# Fitting a helical minibinder to a DUF6869 domain

A tryptophan in a surface loop is the landmark of this site, offering a broad ring for a binder to lean against. The target is a DUF6869 domain-containing protein from the PVC group, and the binder is a 74-residue helical miniprotein. All structures and binding outcomes here come from computation, and none has been measured.

Target: MENANQIKKVSTLVDAWFAGEHTMFDSCTEEPEIAWQAILEISQRDLTDEQRALLAGGPLETLLSWHGGSFIDRVVDEAKRSPRFRHLLGGVWRQDMPEEIWERIIKLRKDVW

Starting binder: MEEEERRKRFFRYISEILLKAFRQYAKSKDPEDKERAIRRIQPFLNYLKKNFGDDEESKEIIEELEEEYEEVKQ

Computed backbone of the complex, before any changes:
Amino acid sequence: MENANQIKKVSTLVDAWFAGEHTMFDSCTEEPEIAWQAILEISQRDLTDEQRALLAGGPLETLLSWHGGSFIDRVVDEAKRSPRFRHLLGGVWRQDMPEEIWERIIKLRKDVW
Amino acid sequence: MEEEERRKRFFRYISEILLKAFRQYAKSKDPEDKERAIRRIQPFLNYLKKNFGDDEESKEIIEELEEEYEEVKQ
């Protein structure tokens, strides 16, 4: 259950990302729960190919690189529920992810783009 | 001033993503990695040009990245 303060933070972060503001990067490392919710919200919007690539290779990849152990189960669950989210994972690269996290991502994604 | 510093951090962040893509391409002998690198590089490079292309300092870095990208596309 989200409180009003968290809902506001997520909404602010989503709006900032679409406006081209750069606060998402800081949130992915410092407030990963807020960033996760923002990524989920953004992933459900009608994205251009450019926006989708930026979401995958920027925030989502950063979140998994820094906090993959905390989010990998949720990533798996969302990818199973949402073909759109599973497609998004195709744009995520390993970066500095531990092998066990990366192997789980590889098994989920279908199209690498 | 705080906004300007944030913009510089983000520019560096995006540039680092691009540099990692170039390094991965340079190390790989798999043609599929070339195609992946191109697909990764193009949207981030477009983003940099659109959002930082009028900044003189950033422009030089963007031009270097574009030159390297043209080599990758060969």

The binder's first two helices reach from the target's Trp93, across a helix bearing Leu54 and Glu61, to its His22 and Phe25. Every replacement is in the binder, and each mutant is compared with the baseline, the best design so far.

## Valine in place of Arg7

Arg7, in the first helix, only grazes target His22. Valine, placed in the baseline, leaves predicted binding where it was. It rests against the histidine, apparently to little benefit, and is not kept.

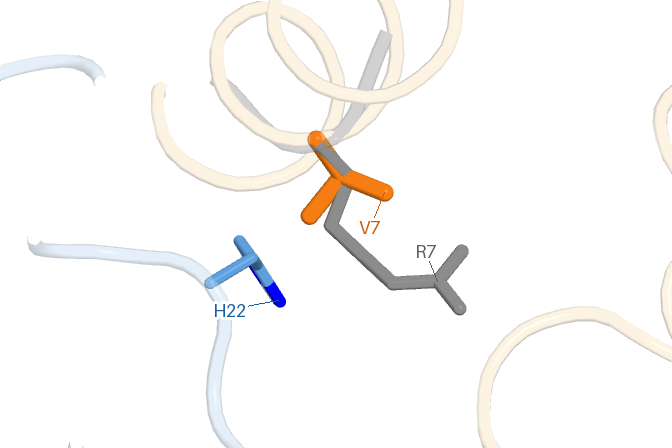
Valine in place of Arg7 near target His22, with the old side chain gray, the new one orange and target residues blue. The close-ups each come from a single predicted structure, whose polar contacts are dashed; a bond that most other predictions lack is treated as absent in the text.

## Tyrosine in place of Arg39

Arg39, in the second helix, lies against target Trp113. When tyrosine is introduced, the modelled complex is about as tight as before. The ring finds no steady partner, and binder Ala21 leaves target Trp93, so both contacts seem dispensable. Arg39 stays.

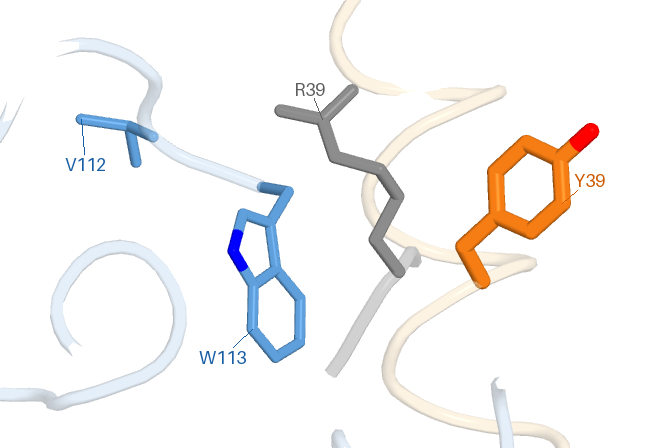
Tyrosine in place of Arg39, with target Val112 and Trp113.

## Lysines in place of Tyr13 and Arg36

Tyr13, in the first helix, meets target Phe25 and hydrogen-bonds to Thr62, while Arg36, in the second, touches target Val112. The lysines leave a weaker predicted binder and are dropped. No reliable bound arrangement emerges. Losing the tyrosine's ring and hydroxyl is a plausible cause, but the replacements cannot be separated.

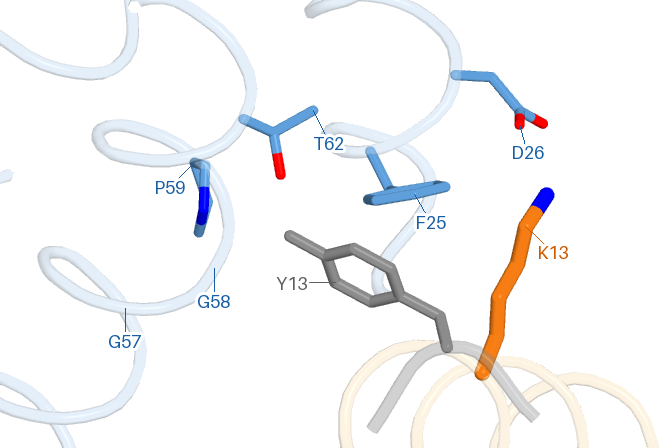
Lysine in place of Tyr13, with target Phe25, Gly58 and Thr62.

## Proline in place of Arg40

Arg40, in the second helix, forms a salt bridge with target Glu61 and contacts Gly57 and Trp93. Owing to proline, the complex is predicted to weaken, so Arg40 stays. The mutant cannot be placed with confidence, probably because proline both removes the charge and disrupts the helix.

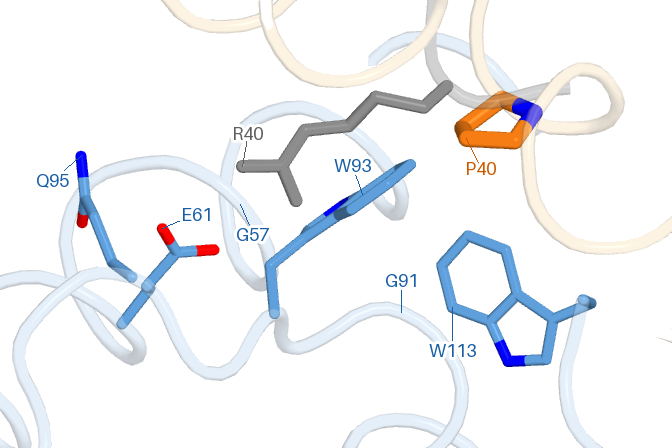
Proline in place of Arg40, with target Gly57, Glu61 and Trp93.

## Phenylalanine in place of Pro43, tyrosine in place of Phe44

In the second helix, Pro43 covers target Glu50 and Ala53, and Phe44 covers Leu54 and Gly57. When the replacements enter the baseline, computed binding is essentially unchanged. Phe43 also reaches target Asp49, and Tyr44 hydrogen-bonds to the Ala53 backbone, but contacts with target Gly57 and Trp113 lapse. Gains and losses may cancel, and neither replacement is kept.

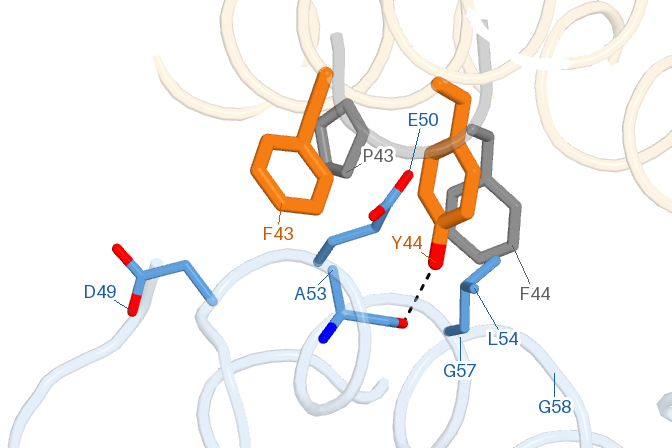
Phenylalanine in place of Pro43 and tyrosine in place of Phe44, with target Asp49, Glu50, Ala53 and Leu54.

## Arginine in place of Gln24, tyrosine in place of Asn51

Gln24, in the first helix, leans on target Trp93, while Asn51, in the second, has no steady partner. The binder bearing both replacements is predicted to stick far better and becomes the baseline.

Arg24 still meets Trp93, and Tyr51 reaches target Gly20. Binder Arg7 and Asn46 gain hydrogen bonds to target His22 and Glu50 respectively, though Arg39 slips from Trp113. Arginine's positive charge suits a tryptophan ring, and glycine lets a tyrosine approach the backbone closely, so either replacement could be responsible.

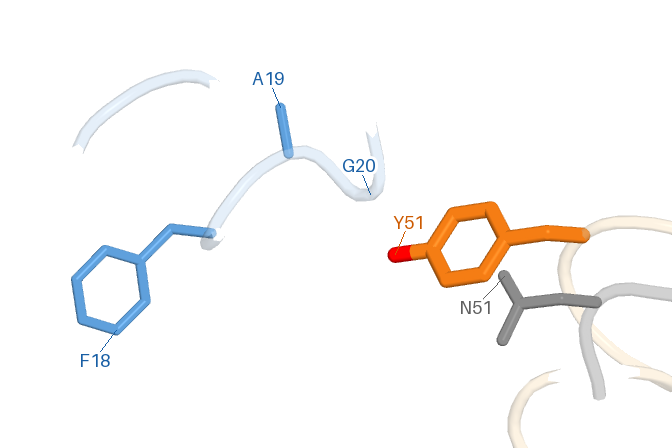
Tyrosine in place of Asn51, with target Phe18, Ala19 and Gly20.

## Phenylalanine in place of Arg24, methionine in place of Arg36

Arg24 sits against target Trp93, and Arg36 now hydrogen-bonds to the target's Val112 backbone and touches Trp113. The replacements shift predicted binding sharply for the worse and are discarded. Phe24 and Met36 still contact Trp93 and Val112, but the backbone bond goes, as does binder Arg7's bond to target His22. Hydrophobic contact seems a poor substitute for at least one of these arginines.

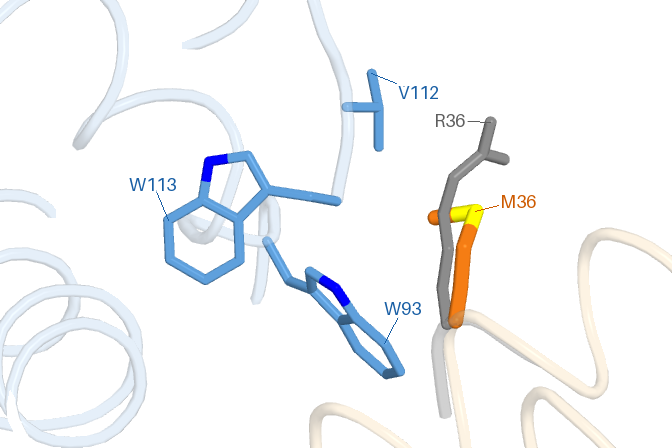
Methionine in place of Arg36, with target Trp93, Val112 and Trp113.

## Histidine in place of Arg6

Arg6, early in the first helix, brushes target His22, Thr23 and Asp26. With histidine introduced, the modelled complex is about as tight. His6 touches target Phe25 and hydrogen-bonds to Asp26 and the His22 backbone, but such peripheral bonds may merely replace bonds to water. Arg6 stays.

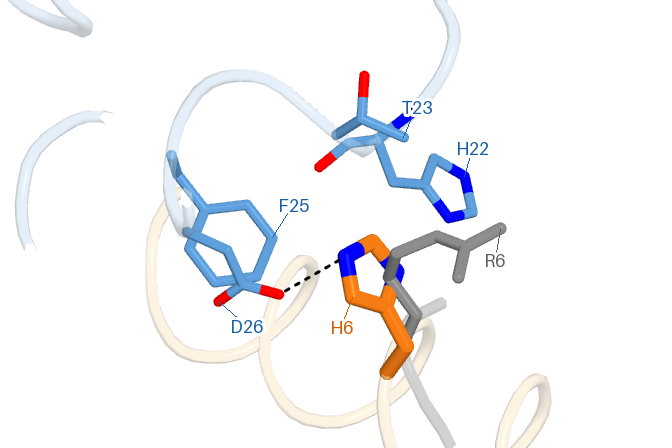
Histidine in place of Arg6, with target His22, Thr23, Phe25 and Asp26.

## Alanine in place of Arg6

Alanine removes most of that same loosely engaged side chain. It leaves an equally good predicted binder and is not kept. Ala6 only skims target His22, and binder Tyr47 settles against target Gly20. Arg6 apparently contributes little in this baseline.

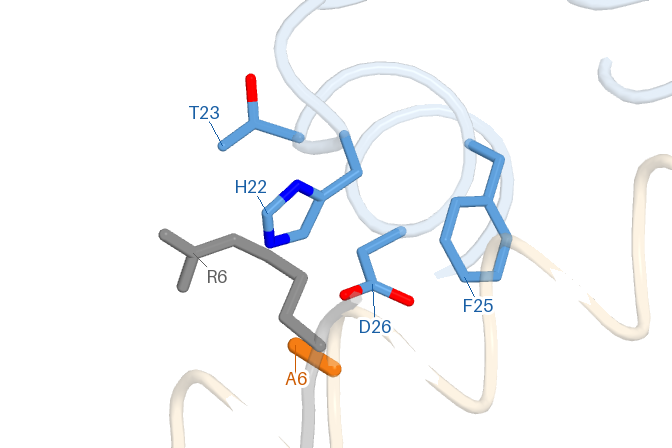
Alanine in place of Arg6, with target His22, Thr23, Phe25 and Asp26.

## Tryptophan in place of Ala37

Ala37, in the second helix, is just within reach of target Trp93. Owing to tryptophan, the modelled complex weakens greatly, so Ala37 stays. The rings meet, and binder Lys20 gains a salt bridge with target Asp96, but binder Arg40 loses its bridge to target Glu61 and its hydrogen bond to the Gly91 backbone. The added bulk probably displaces this more valuable arginine.

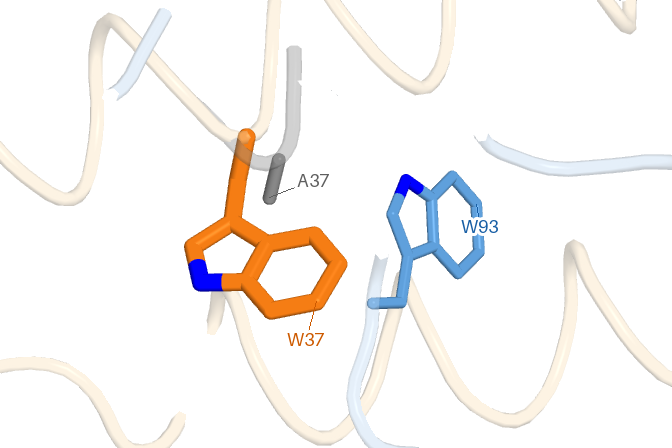
Tryptophan in place of Ala37, with target Trp93.

## Lysine in place of Arg6

Lysine preserves Arg6's charge beside target His22, Thr23 and Asp26. In the baseline, it leaves expected binding essentially unchanged and is not kept. Lys6 only brushes target Thr23, Phe25 and Asp26, consistent with a loosely held position.

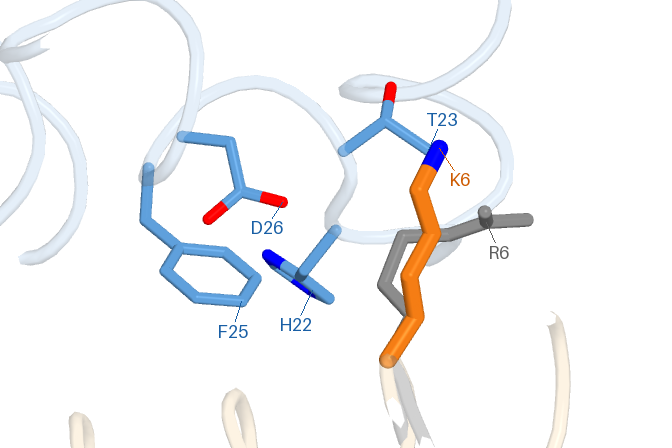
Lysine in place of Arg6, with target His22, Thr23, Phe25 and Asp26.

## Arginine in place of Lys34, glutamine in place of Glu70

Neither Lys34, in the second helix, nor Glu70, in the third, steadily contacts the target. This mutant is predicted to stick far worse than the baseline and is dropped. The new side chains also stay clear of the target. Binder Arg7 loses its bond to target His22, but the contacts do not explain so large a loss.

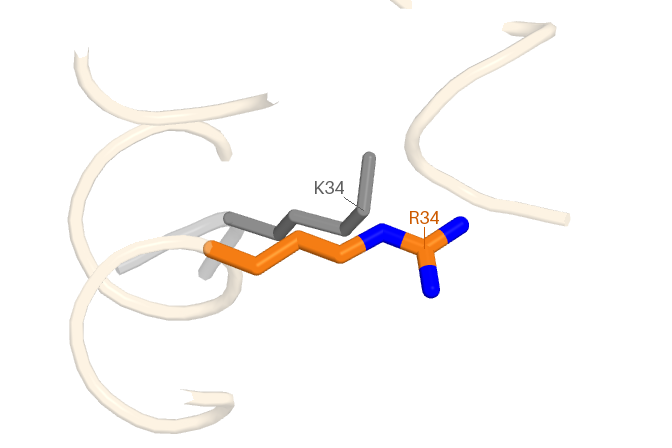
Arginine in place of Lys34, with no target residue close enough to draw.

## Tyrosine in place of Phe10

Phe10, in the first helix, lies against target His22 and Phe25. Tyrosine shifts predicted binding favorably, and this mutant becomes the baseline. The ring keeps its partners, while binder Tyr47 trades a hydrogen bond to the target's Gly20 backbone for one to His22, and Tyr51 also closes on the histidine. The hydroxyl seems to act indirectly, helping the tyrosines gather around His22.

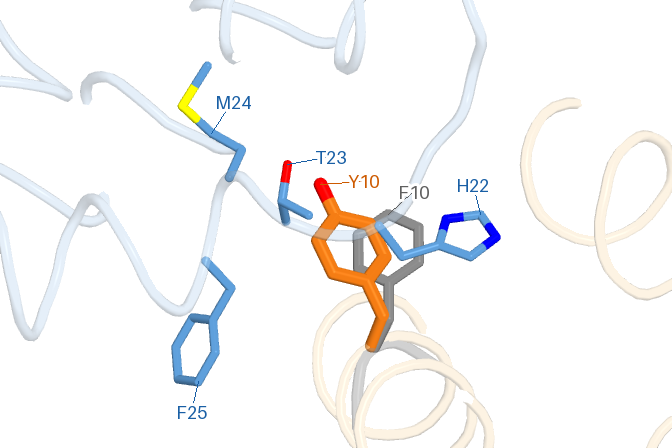
Tyrosine in place of Phe10, with target His22 and Phe25.

## Lysine in place of Arg39

Arg39 now only grazes target Ala53 and Trp113. When lysine is introduced, the computed complex is about the same. Lys39 is equally aloof, which, like the earlier tyrosine, suggests an undemanding position. The baseline stands.

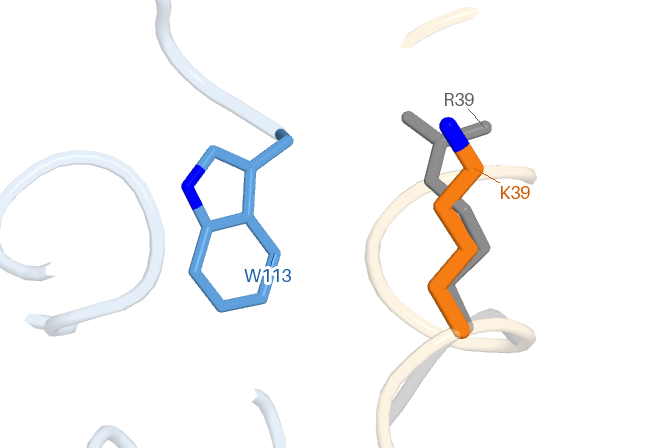
Lysine in place of Arg39, with target Trp113.

## Leucine in place of Arg6

In the current baseline, Arg6 rests on target His22 and Thr23. Leucine leaves a much weaker predicted binder and is discarded. Leu6 merely skims target Asp26, binder Arg9 leaves target Phe25, and His22 loses Tyr47's hydrogen bond and Tyr51's contact. Histidine, alanine and lysine were tolerated before Tyr10 arrived, so either Arg6 matters more now or leucine in particular unsettles this cluster.

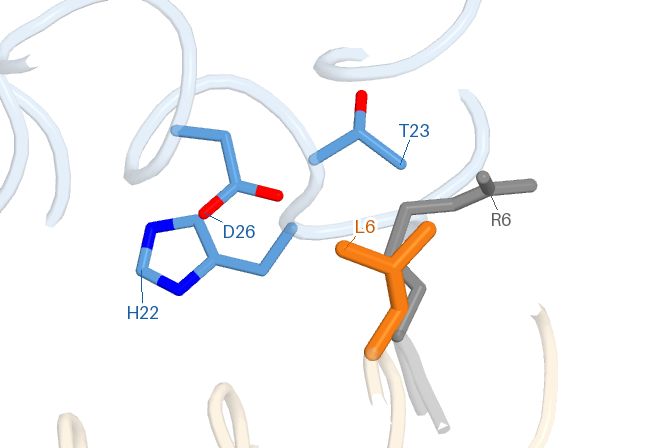
Leucine in place of Arg6, with target His22, Thr23 and Asp26.

## Arginine in place of Lys20

Lys20, in the first helix, lightly touches target Trp93 and Gln95. With arginine, the modelled complex holds much as before. Arg20 lies against Gln95, a contact that seems to add little, and Lys20 stays.

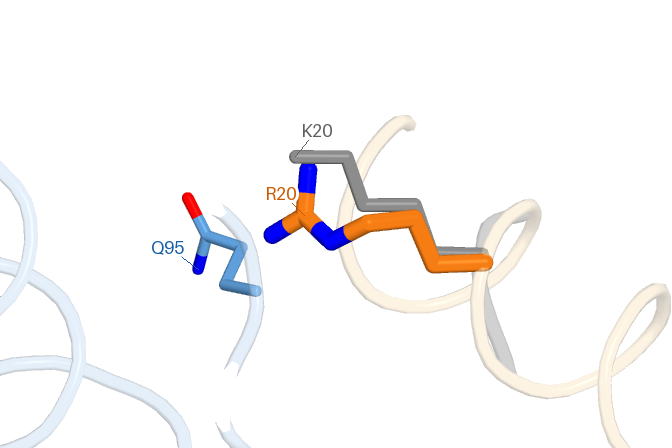
Arginine in place of Lys20, with target Gln95.

## Phenylalanine in place of Tyr13

Tyr13 contacts target Phe25 and hydrogen-bonds to Thr62 and the Gly58 backbone. When phenylalanine enters the baseline, predicted binding is greatly weakened, so Tyr13 stays. Phe13 retains only Phe25, and binder Arg6 and Arg9 slip from target His22 and Phe25. Since only the hydroxyl is removed, its bonds probably anchor this helix, which also fits the lysine mutant.

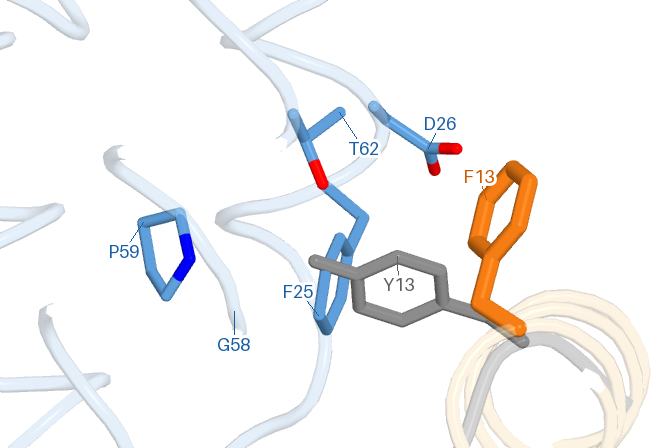
Phenylalanine in place of Tyr13, with target Phe25, Gly58 and Thr62.

## What the target wants

The best design has tyrosine in place of Phe10, arginine in place of Gln24 and tyrosine in place of Asn51. It is predicted to bind far better than the start, with a confidently modelled interface.

Final binder: MEEEERRKRYFRYISEILLKAFRRYAKSKDPEDKERAIRRIQPFLNYLKKYFGDDEESKEIIEELEEEYEEVKQ

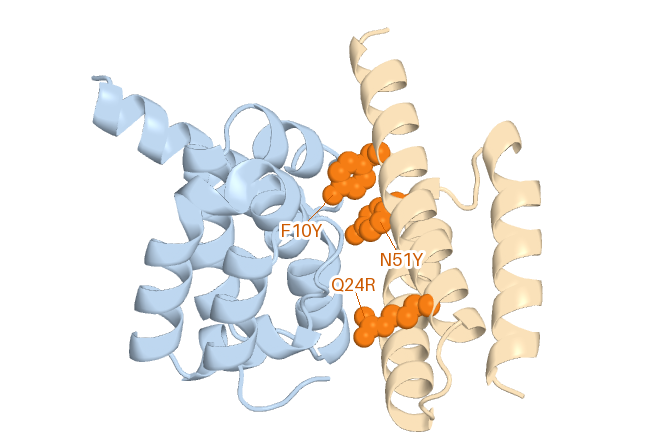
The final complex, target pale blue and binder pale orange, with side chains that differ from the start as orange spheres.

The predictions favor side chains that combine a flat surface with polar bonding. The clearest cases are binder Tyr13, bonded to target Gly58 and Thr62, and Arg40, bridging to target Glu61. They also favor tyrosines at binder positions 10, 47 and 51 around target His22, and arginines at 24 and 36 by target Trp93 and Val112, although positions 24, 36 and 51 were changed only in pairs and 47 never. Binder positions 43 and 44 cover the target's Leu54 region and tolerate aromatic rings, while 20 and 39 seem undemanding.

The models argue against removing Tyr13's hydroxyl, putting proline at 40, crowding Arg40 with bulk at 37, placing leucine at 6, or making 24 and 36 hydrophobic together. Even replacements away from the interface deserve checking, and an added contact seems worthwhile only if the central polar bonds survive.